Nanobody design against a bacterial DUF3375 family protein

Target, a bacterial DUF3375 family protein (possibly one domain of it): MALDYTTLDILRQNHPAWRLLRAQHAPLVASFLHRVFIVPNVRILSQADLVEALEDELFALRQQQGADLFPGTAQNYLNDWADNEKGWLRKFYPEGTDEPHFDLTAATEKALSWLEGLTE

Starting nanobody, numbered sequentially along the chain: QVQLVESGGGLVQAGGSLRLSCAASGITFSSYLNGWYRQAPGKERELVAGISRKLGPTYYADSVKGRFTISRDNAKNTVYLQMNSLKPEDTAVYYCAAVARGSTTPNYWGQGTQVTVSS

Predicted structure:
């Protein structure tokens, strides 16, 4: 695959990995998703567990960084990250349950792997 | 009646270690976000370390990363802060806290325990 200008311009506009890396809240998204999926080698988390974990993360960040930095709720952020425009999480319903579950999209896995490479 | 009781504070030389304990009664710690805060003279109380209800340690202040470790023993309903390589700037009153789901501030606080690090 060639990395010519036109290909890269399309990727910059449309690829979820590029959008993640340039997102305003990229440090939150990347650090949180890495901590809950990648570090423990977990593929799937329920909405309840993920909301609880993100609430704890946001509480700590707001204490350190100020309450206004992250005005949304944990549920709002997770829904946003799973929205088709973002494509950072995939939301689905496992057989036999009404509770939503989430996993990382391939784009997010690539972005996190690339970020790990940068930390030397 | 909810009660959080810290212990383990004291005077220690720079480079030394202390282990703080916080025993809870009236609540089950594992149902709360647990944290250690500290307040140095003339400063505001700051979050030092936090431990998630399900996912283990979730937060360390930059000033303590690599030196402090938060942990929880659910059987004893107790949260710990292991403090290694202590520095004079770690001198503060240390408080344990419990945060209910959805709260923006801790719901319960301990009385505090003094940690003094001499140079």
């Amino acid at each position: 695959m060639a990395l010519d200008y036109t290909t890269l311009d399309i990727l910059r506009q449309n690829h979820p990995a590029w959008r993640l890396l340039r997102a305003q809240h990229a440090p939150l998204v990347a650090s949180f998703l890495h901590r809950v999926f990648i570090v423990p080698n977990v593929r799937i988390l329920s909405q309840a567990d993920l909301v609880e974990a993100l609430e704890d993360e946001l509480f700590a960040l707001r204490q350190q960084q100020g309450a206004d930095l992250f005005p949304g709720t944990a549920q709002n952020y997770l829904n946003d990250w799973a929205d088709n425009e973002k494509g950072w999480l995939r939301k689905f319903y496992p057989e036999g349950t009404d509770e939503p579950h989430f996993d990382l999209t391939a784009a997010t896995e690539k972005a996190l792997s690339w970020l790990e490479g940068l930390t030397e | 009646q909810v009660q959080l009781v810290e212990s383990g504070g004291g005077l220690v030389q720079a480079g030394g270690s202390l282990r703080l304990s916080c025993a809870a009664s009236g609540i089950t710690f594992s149902s709360y976000l647990n944290g250690w805060y500290r307040q140095a003279p003339g400063k505001e109380r700051e979050l030092v370390a936090g431990i998630s209800r399900k996912l283990g340690p979730t937060y360390y202040a930059d000033s303590v990363k690599g030196r402090f470790t938060i942990s929880r023993d659910n059987a004893k309903n107790t949260v710990y802060l292991q403090m290694n390589s202590l520095k004079p700037e770690d001198t503060a009153v240390y408080y344990c806290a419990a945060v209910a789901r959805g709260s923006t501030t801790p719901n319960y606080w301990g009385q505090g325990t003094q940690v003094t690090v001499s140079s």

All structures and outcomes here are model predictions, and none has been checked by experiment.

Round 1. The mutation is L33N, in the nanobody's CDR1, where Leu33 rests against the target's Asp56 and Phe59. Predicted affinity decreases, so the starting design remains the current lead. The model cannot place the mutant on the target with confidence. A polar amide is probably a poor substitute for leucine beside the Phe59 ring.

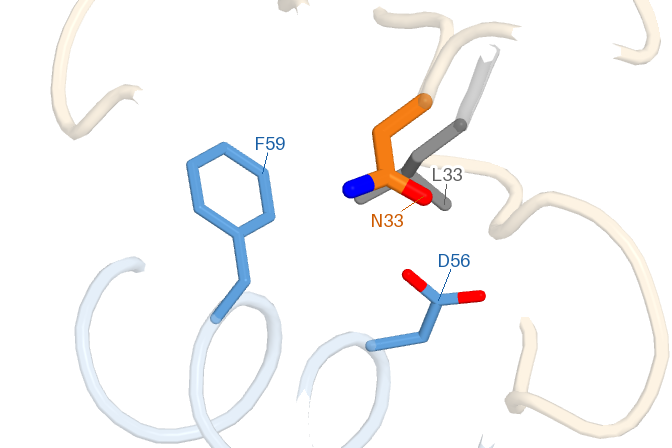
L33N beside target Asp56 and Phe59, with the old side chain in gray, the new one in orange and the target's residues in blue. Here and below, any dashes link polar atoms that lie close in one sampled model; the description keeps to bonds found in a majority of the models.

Round 2. L33A shortens the same leucine, which lies against target Asp56 and Phe59, to a methyl group. This is predicted to weaken binding and is dropped. No reliable binding geometry emerges. Alanine is nonpolar but small, which suggests that the position needs bulk too.

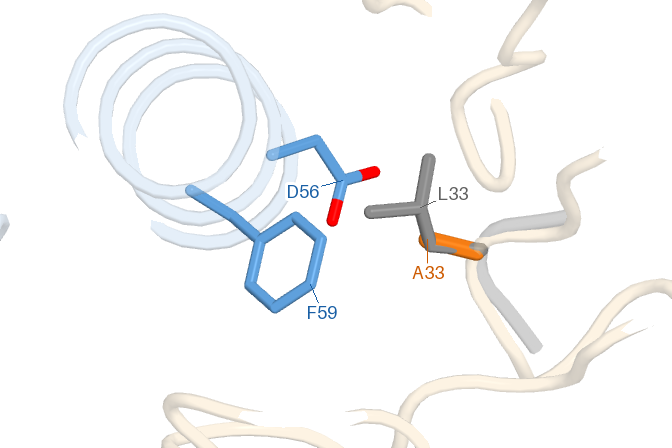
L33A with target Asp56 and Phe59.

Round 3. R53L alters CDR2. The nanobody's Arg53 forms salt bridges with target Glu52, Glu55 and Asp56. It also packs against Glu52 and hydrogen-bonds to that residue's backbone, while its own backbone bonds to Asp56. Predicted affinity decreases sharply, and the lead is unchanged. The modelled complex is too uncertain for contacts to be read, but leucine has neither the charge nor the side-chain hydrogen-bond donors that this acidic patch appears to need.

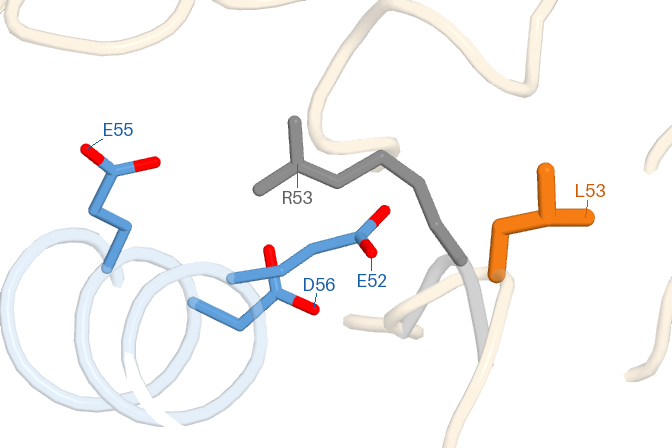
R53L with target Glu52, Glu55 and Asp56.

Round 4. S52A, R53I and T105V are made together. In the lead, Ser52 touches and hydrogen-bonds to target Asp56, Arg53 engages the acidic patch, and Thr105 in CDR3 only grazes target Phe59. The combination is computed to be strongly unfavorable and is discarded. It has no dependable placement on the target. Losing the arginine is a plausible cause, given round 3, but this round cannot separate the mutations.

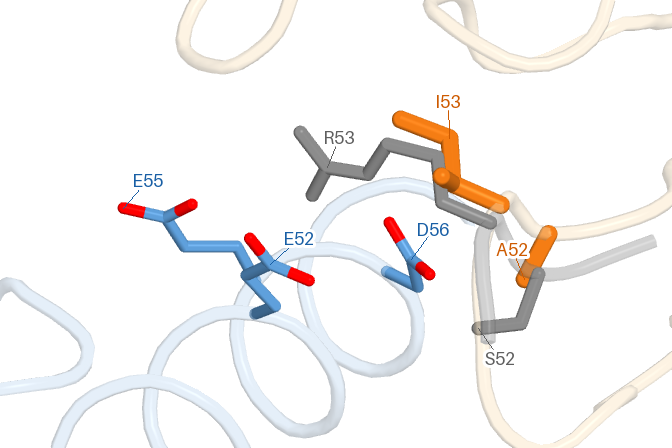
R53I and S52A with target Glu52, Glu55 and Asp56.

Round 5. L33R puts a long, positive side chain where the leucine meets target Asp56 and Phe59. The mutation is predicted to weaken binding, and Leu33 stays. Again the model settles on no clear arrangement. Although acidic target residues lie nearby, a charge here apparently cannot make up for the lost nonpolar contact.

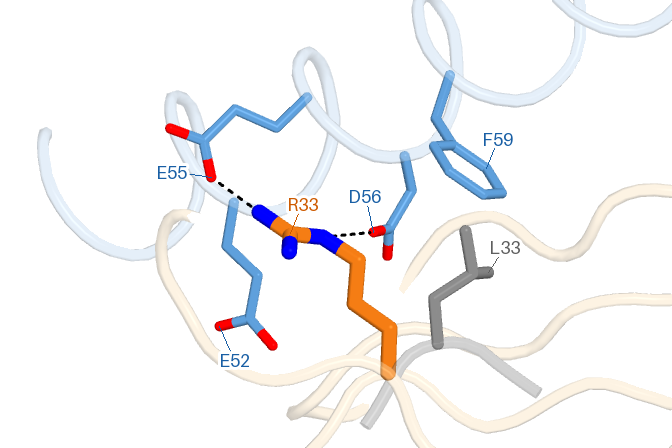
L33R with target Glu52, Glu55, Asp56 and Phe59.

Round 6. K54R exchanges one basic residue for another in CDR2. Lys54 lies against target Asp49 and Glu52 and forms a salt bridge with Asp49. Predicted affinity is essentially unchanged, so the lead keeps its lysine. Arg54 retains the salt bridge but not the packing. Elsewhere, the nanobody loses Tyr37's hydrogen bond to target Gln63, Leu47's contact with Ala60 and Arg53's salt bridge with Glu52. Either positive side chain seems able to serve Asp49.

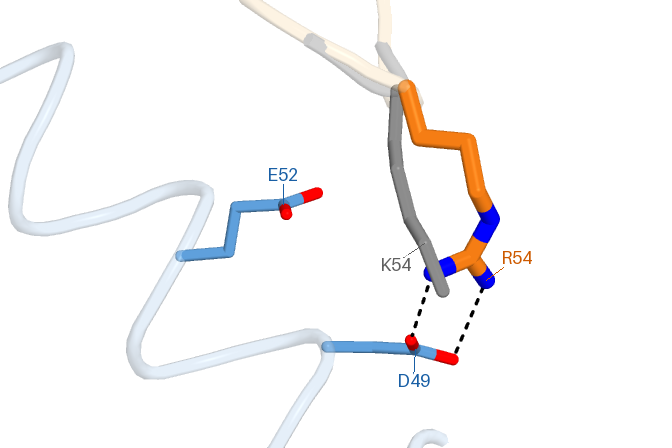
K54R with target Asp49 and Glu52.

Round 7. L33F replaces the leucine against target Asp56 and Phe59 with an aromatic ring. Predicted affinity increases, and this design becomes the current lead. Phe33 keeps both contacts and also reaches target Ala60. The nanobody's Tyr59 leaves target Gln64 to pack against Arg35 and Glu57, hydrogen-bonding to the latter, while its Pro106 loses contact with target Phe59. The larger nonpolar side chain probably covers this part of the helix more fully.

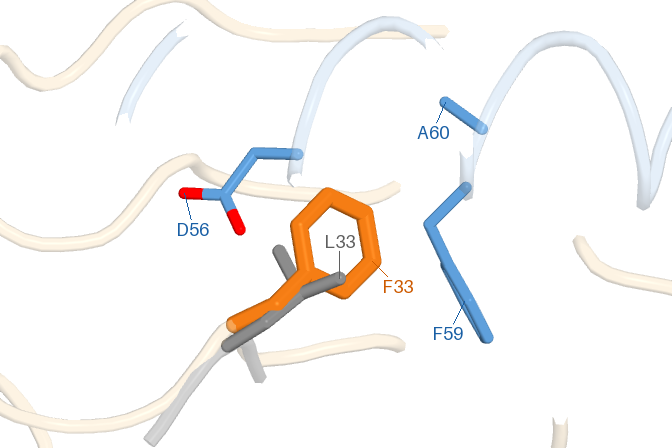
L33F with target Asp56, Phe59 and Ala60.

Round 8. R101N removes a CDR3 arginine that forms a salt bridge with target Glu55. The change is computed to be neutral and is not carried forward. Asn101 hardly reaches Glu55, and the nanobody's Tyr59 no longer packs against target Arg35. The salt bridge seems to contribute little, perhaps because Arg53 also pairs with Glu55.

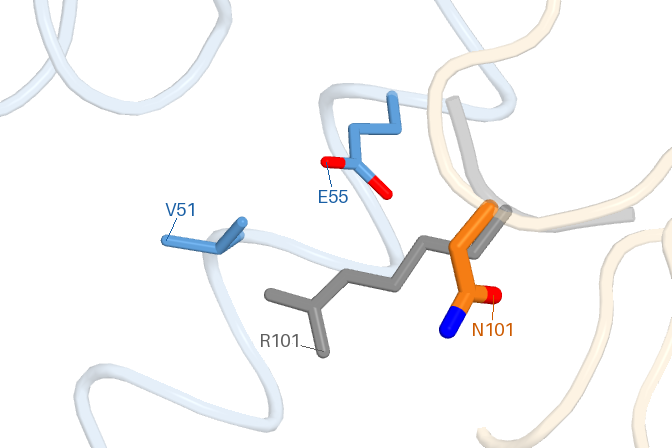
R101N with target Val51 and Glu55.

Round 9. V99I adds a carbon to a CDR3 valine that sits against target Phe59. Predicted binding stays about the same, and Val99 is retained. Isoleucine makes the same contact and finds no new partner, so either branched nonpolar residue appears adequate.

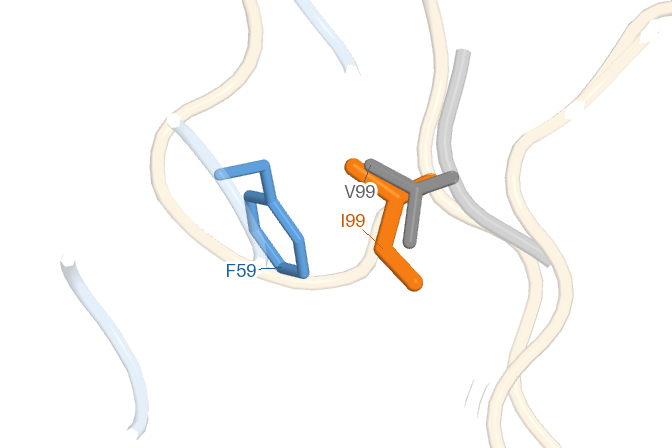
V99I with target Phe59.

Round 10. The mutation is R53Y. In the current lead, Arg53 forms salt bridges with target Glu55 and Asp56, and both packs against and hydrogen-bonds to Glu52 and Asp56. Predicted affinity decreases, so the arginine stays. Tyr53 only brushes Asp56. The nanobody also loses Phe33's contact with target Ala60, Tyr59's with Arg35 and Arg101's salt bridge with Glu55. A neutral ring, even with a hydroxyl, seems unable to stand in for a positive group among carboxylates.

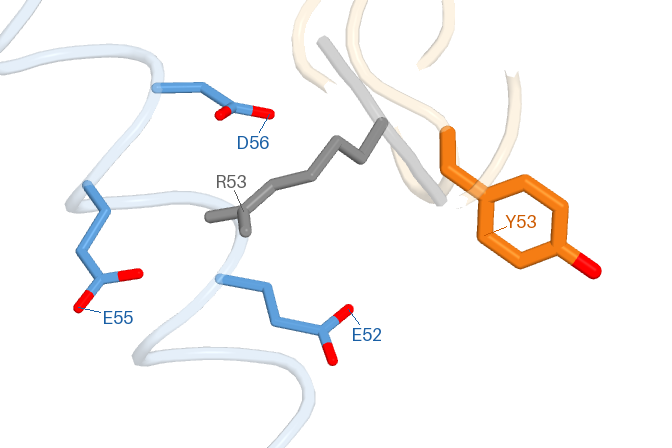
R53Y with target Glu52, Glu55 and Asp56.

Round 11. S52R, K54N and T58S all fall in CDR2. Ser52 touches and hydrogen-bonds to target Asp56, Lys54 packs and pairs with target Asp49, and Thr58 makes marginal contact with target Arg35. Together the mutations are predicted to weaken binding greatly, and none is kept. The model gives no trustworthy complex. Crowding at position 52 or the lost charge at 54 could be responsible, but neither is tested alone.

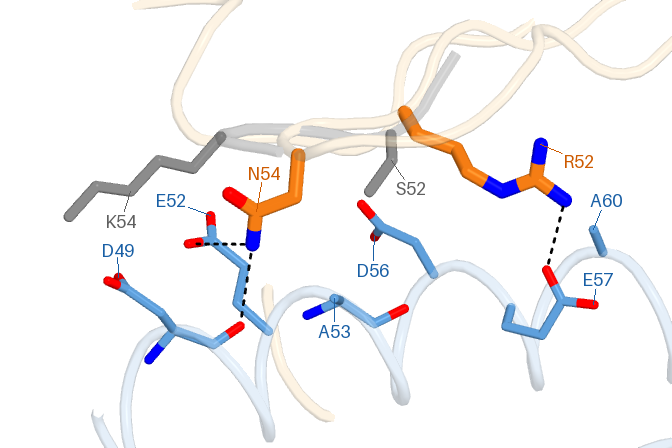
S52R and K54N with target Asp49, Glu52, Ala53, Asp56, Glu57 and Ala60.

Round 12. L55V shortens a CDR2 leucine that lies against target Val36, Leu45 and Ala53. Predicted affinity holds about level, and the lead is unchanged. Val55 has no consistent contact with the target, which suggests that this nonpolar packing adds little.

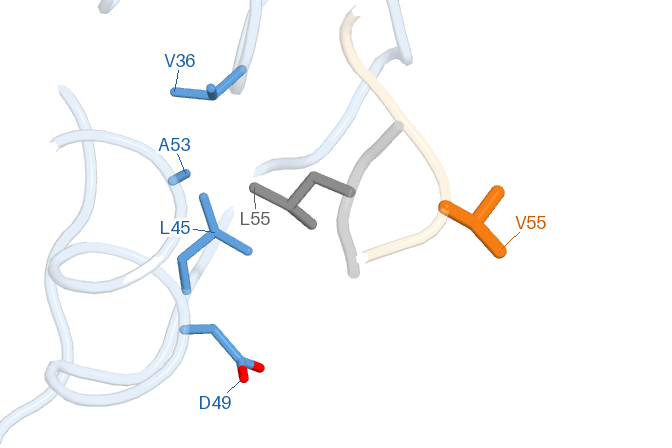
L55V with target Val36, Leu45, Asp49 and Ala53.

Round 13. F33E swaps the ring that covers target Asp56, Phe59 and Ala60 for a carboxylate. It is computed to be highly unfavorable, and Phe33 remains. The mutant cannot be positioned with any certainty. Glutamate gives up the aromatic surface and brings a negative charge near Asp56, and both effects probably hurt.

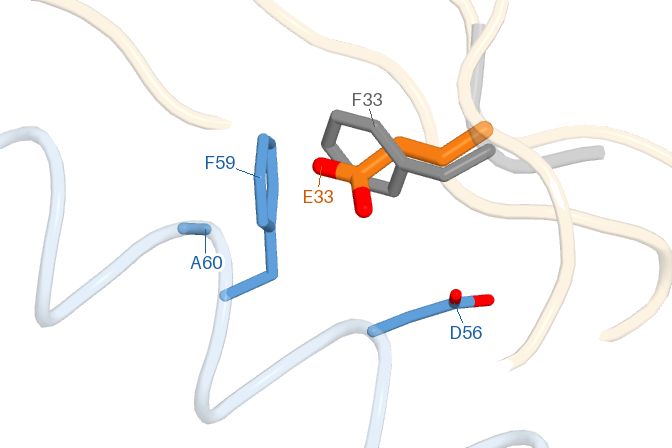
F33E with target Asp56, Phe59 and Ala60.

Round 14. F33E is now combined with P57L and T104K. In the lead, Phe33 covers target Asp56, Phe59 and Ala60, Pro57 in CDR2 rests on target Arg35, and Thr104 in CDR3 just skims target Phe59 and Gln63. Predicted affinity increases, and all three mutations enter the current lead. Glu33 packs against Asp56 and Phe59, though its charge sits close to the like charge of Asp56. Leu57 only lightly touches target Phe32, Arg35, Val36 and Ala53, and the backbone of Lys104 hydrogen-bonds to Gln63. The nanobody's Lys54 gains a backbone bond to target Glu52 and its Pro106 returns to Phe59, while Ser52 loses its bond to Asp56 and Leu55 its contact with Val36. Since F33E alone is unfavorable, the gain presumably comes from P57L, T104K or both. The contacts do not clearly explain it.

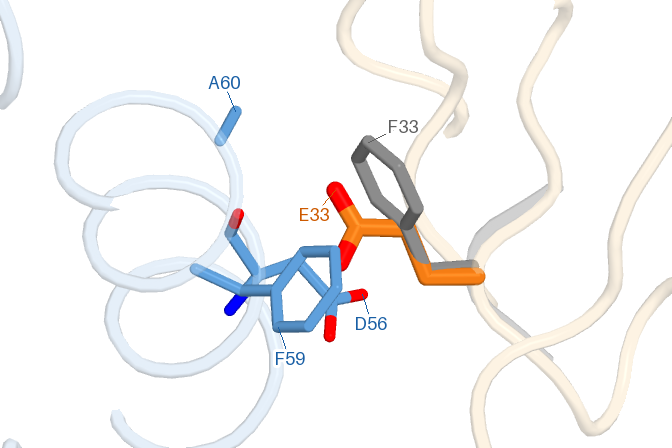
F33E with target Asp56, Phe59 and Ala60.

Round 15. E33F restores the ring in place of the glutamate that lies against target Asp56 and Phe59, keeping Leu57 and Lys104. This is predicted to strengthen binding greatly, and the design becomes the current lead. Phe33 again reaches target Ala60, and the like-charge pairing with Asp56 is gone. The nanobody's Tyr59 gains a hydrogen bond to target Arg35, while Pro106 comes off Phe59. The glutamate was evidently a cost hidden inside a favorable combination.

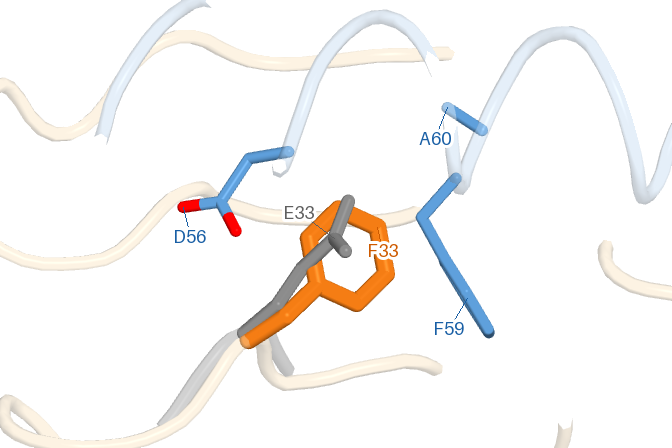
E33F with target Asp56, Phe59 and Ala60.

Round 16. R53W places the largest aromatic side chain where Arg53 engages target Glu52, Glu55 and Asp56. The mutation is computed to be unfavorable and is set aside. Trp53 makes only glancing contact with Glu52. Nearby, the nanobody's Ser52 regains its bond to target Asp56, Lys54 shifts its packing from Asp49 to Glu52, and Leu55 meets Asp49. However, Phe33 loses Ala60 and Arg101 loses its salt bridge with Glu55. As with tyrosine, bulk does not seem to replace charge.

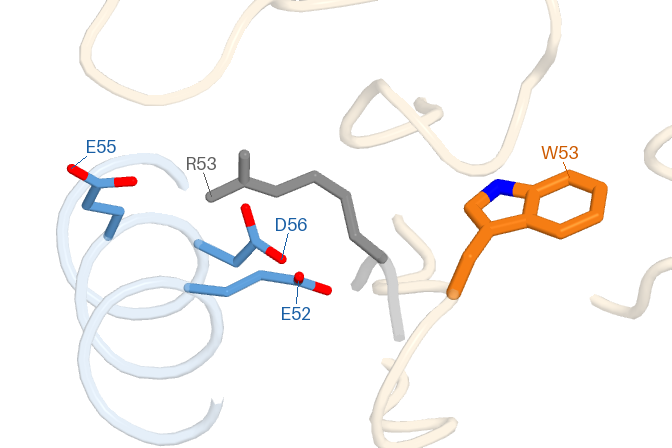
R53W with target Glu52, Glu55 and Asp56.

Round 17. R101N is tried on the current lead, where Arg101 both packs against target Glu55 and forms a salt bridge with it. Predicted affinity shows no real change, and the arginine is kept. Asn101 scarcely contacts Glu55. The agreement with round 8 supports the view that this salt bridge is dispensable.

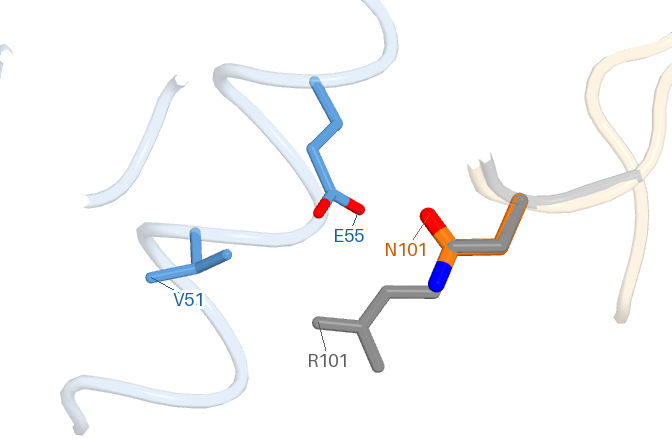
R101N with target Val51 and Glu55.

Round 18. R53I, this time alone, replaces the arginine that engages target Glu52, Glu55 and Asp56. Predicted affinity decreases steeply, and the lead stands. Ile53 keeps only the backbone hydrogen bond to Asp56. The nanobody's Arg101 now packs and pairs with target Glu52, but Phe33 loses Ala60 and Lys54 loses its backbone bond to Glu52. A positive charge supplied from CDR3 apparently cannot do the work of one at position 53.

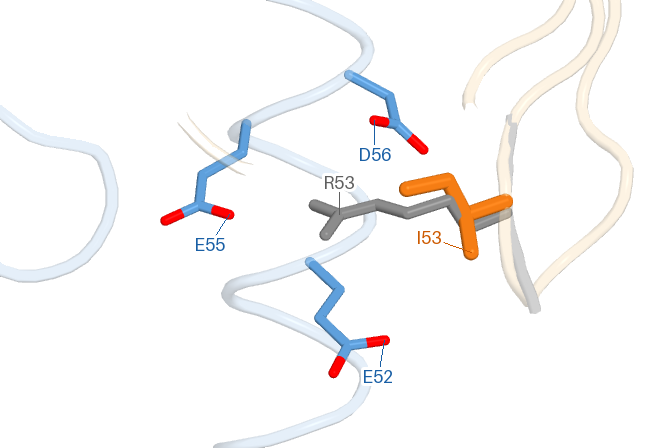
R53I with target Glu52, Glu55 and Asp56.

The best design overall is the lead from round 15, which carries L33F, P57L and T104K. It is predicted to bind far more strongly than the starting nanobody, and its interface is modelled with confidence.

Final nanobody: QVQLVESGGGLVQAGGSLRLSCAASGITFSSYFNGWYRQAPGKERELVAGISRKLGLTYYADSVKGRFTISRDNAKNTVYLQMNSLKPEDTAVYYCAAVARGSKTPNYWGQGTQVTVSS

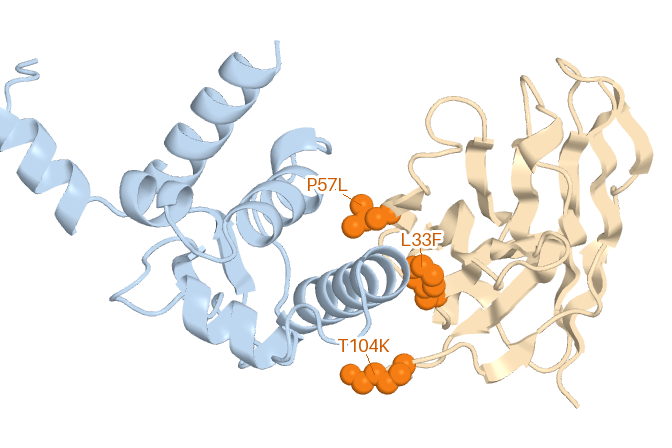
The whole final complex, with the target in pale blue, the nanobody in pale orange and the side chains that differ from the start as orange spheres.

On this helical target surface, the predictions favor above all an arginine at nanobody position 53, facing target Glu52, Glu55 and Asp56, and a large nonpolar residue at position 33, covering target Asp56, Phe59 and Ala60. Phenylalanine is the best of those tried there. They also favor Leu57 and Lys104 as a pair, whose separate contributions are unknown.

Around this core, the modelled nanobody sets Lys54 against target Asp49, Tyr59 against target Arg35, Glu57 and Ala60, and Tyr37, Leu47 and the Lys104 backbone against target Gln63. Predicted affinity tolerates lysine or arginine at nanobody position 54, leucine or valine at 55, valine or isoleucine at 99, and arginine or asparagine at 101. The predictions argue against aliphatic or aromatic replacements for Arg53, and against small, polar or charged residues at position 33, especially a negative charge beside the target's Asp56.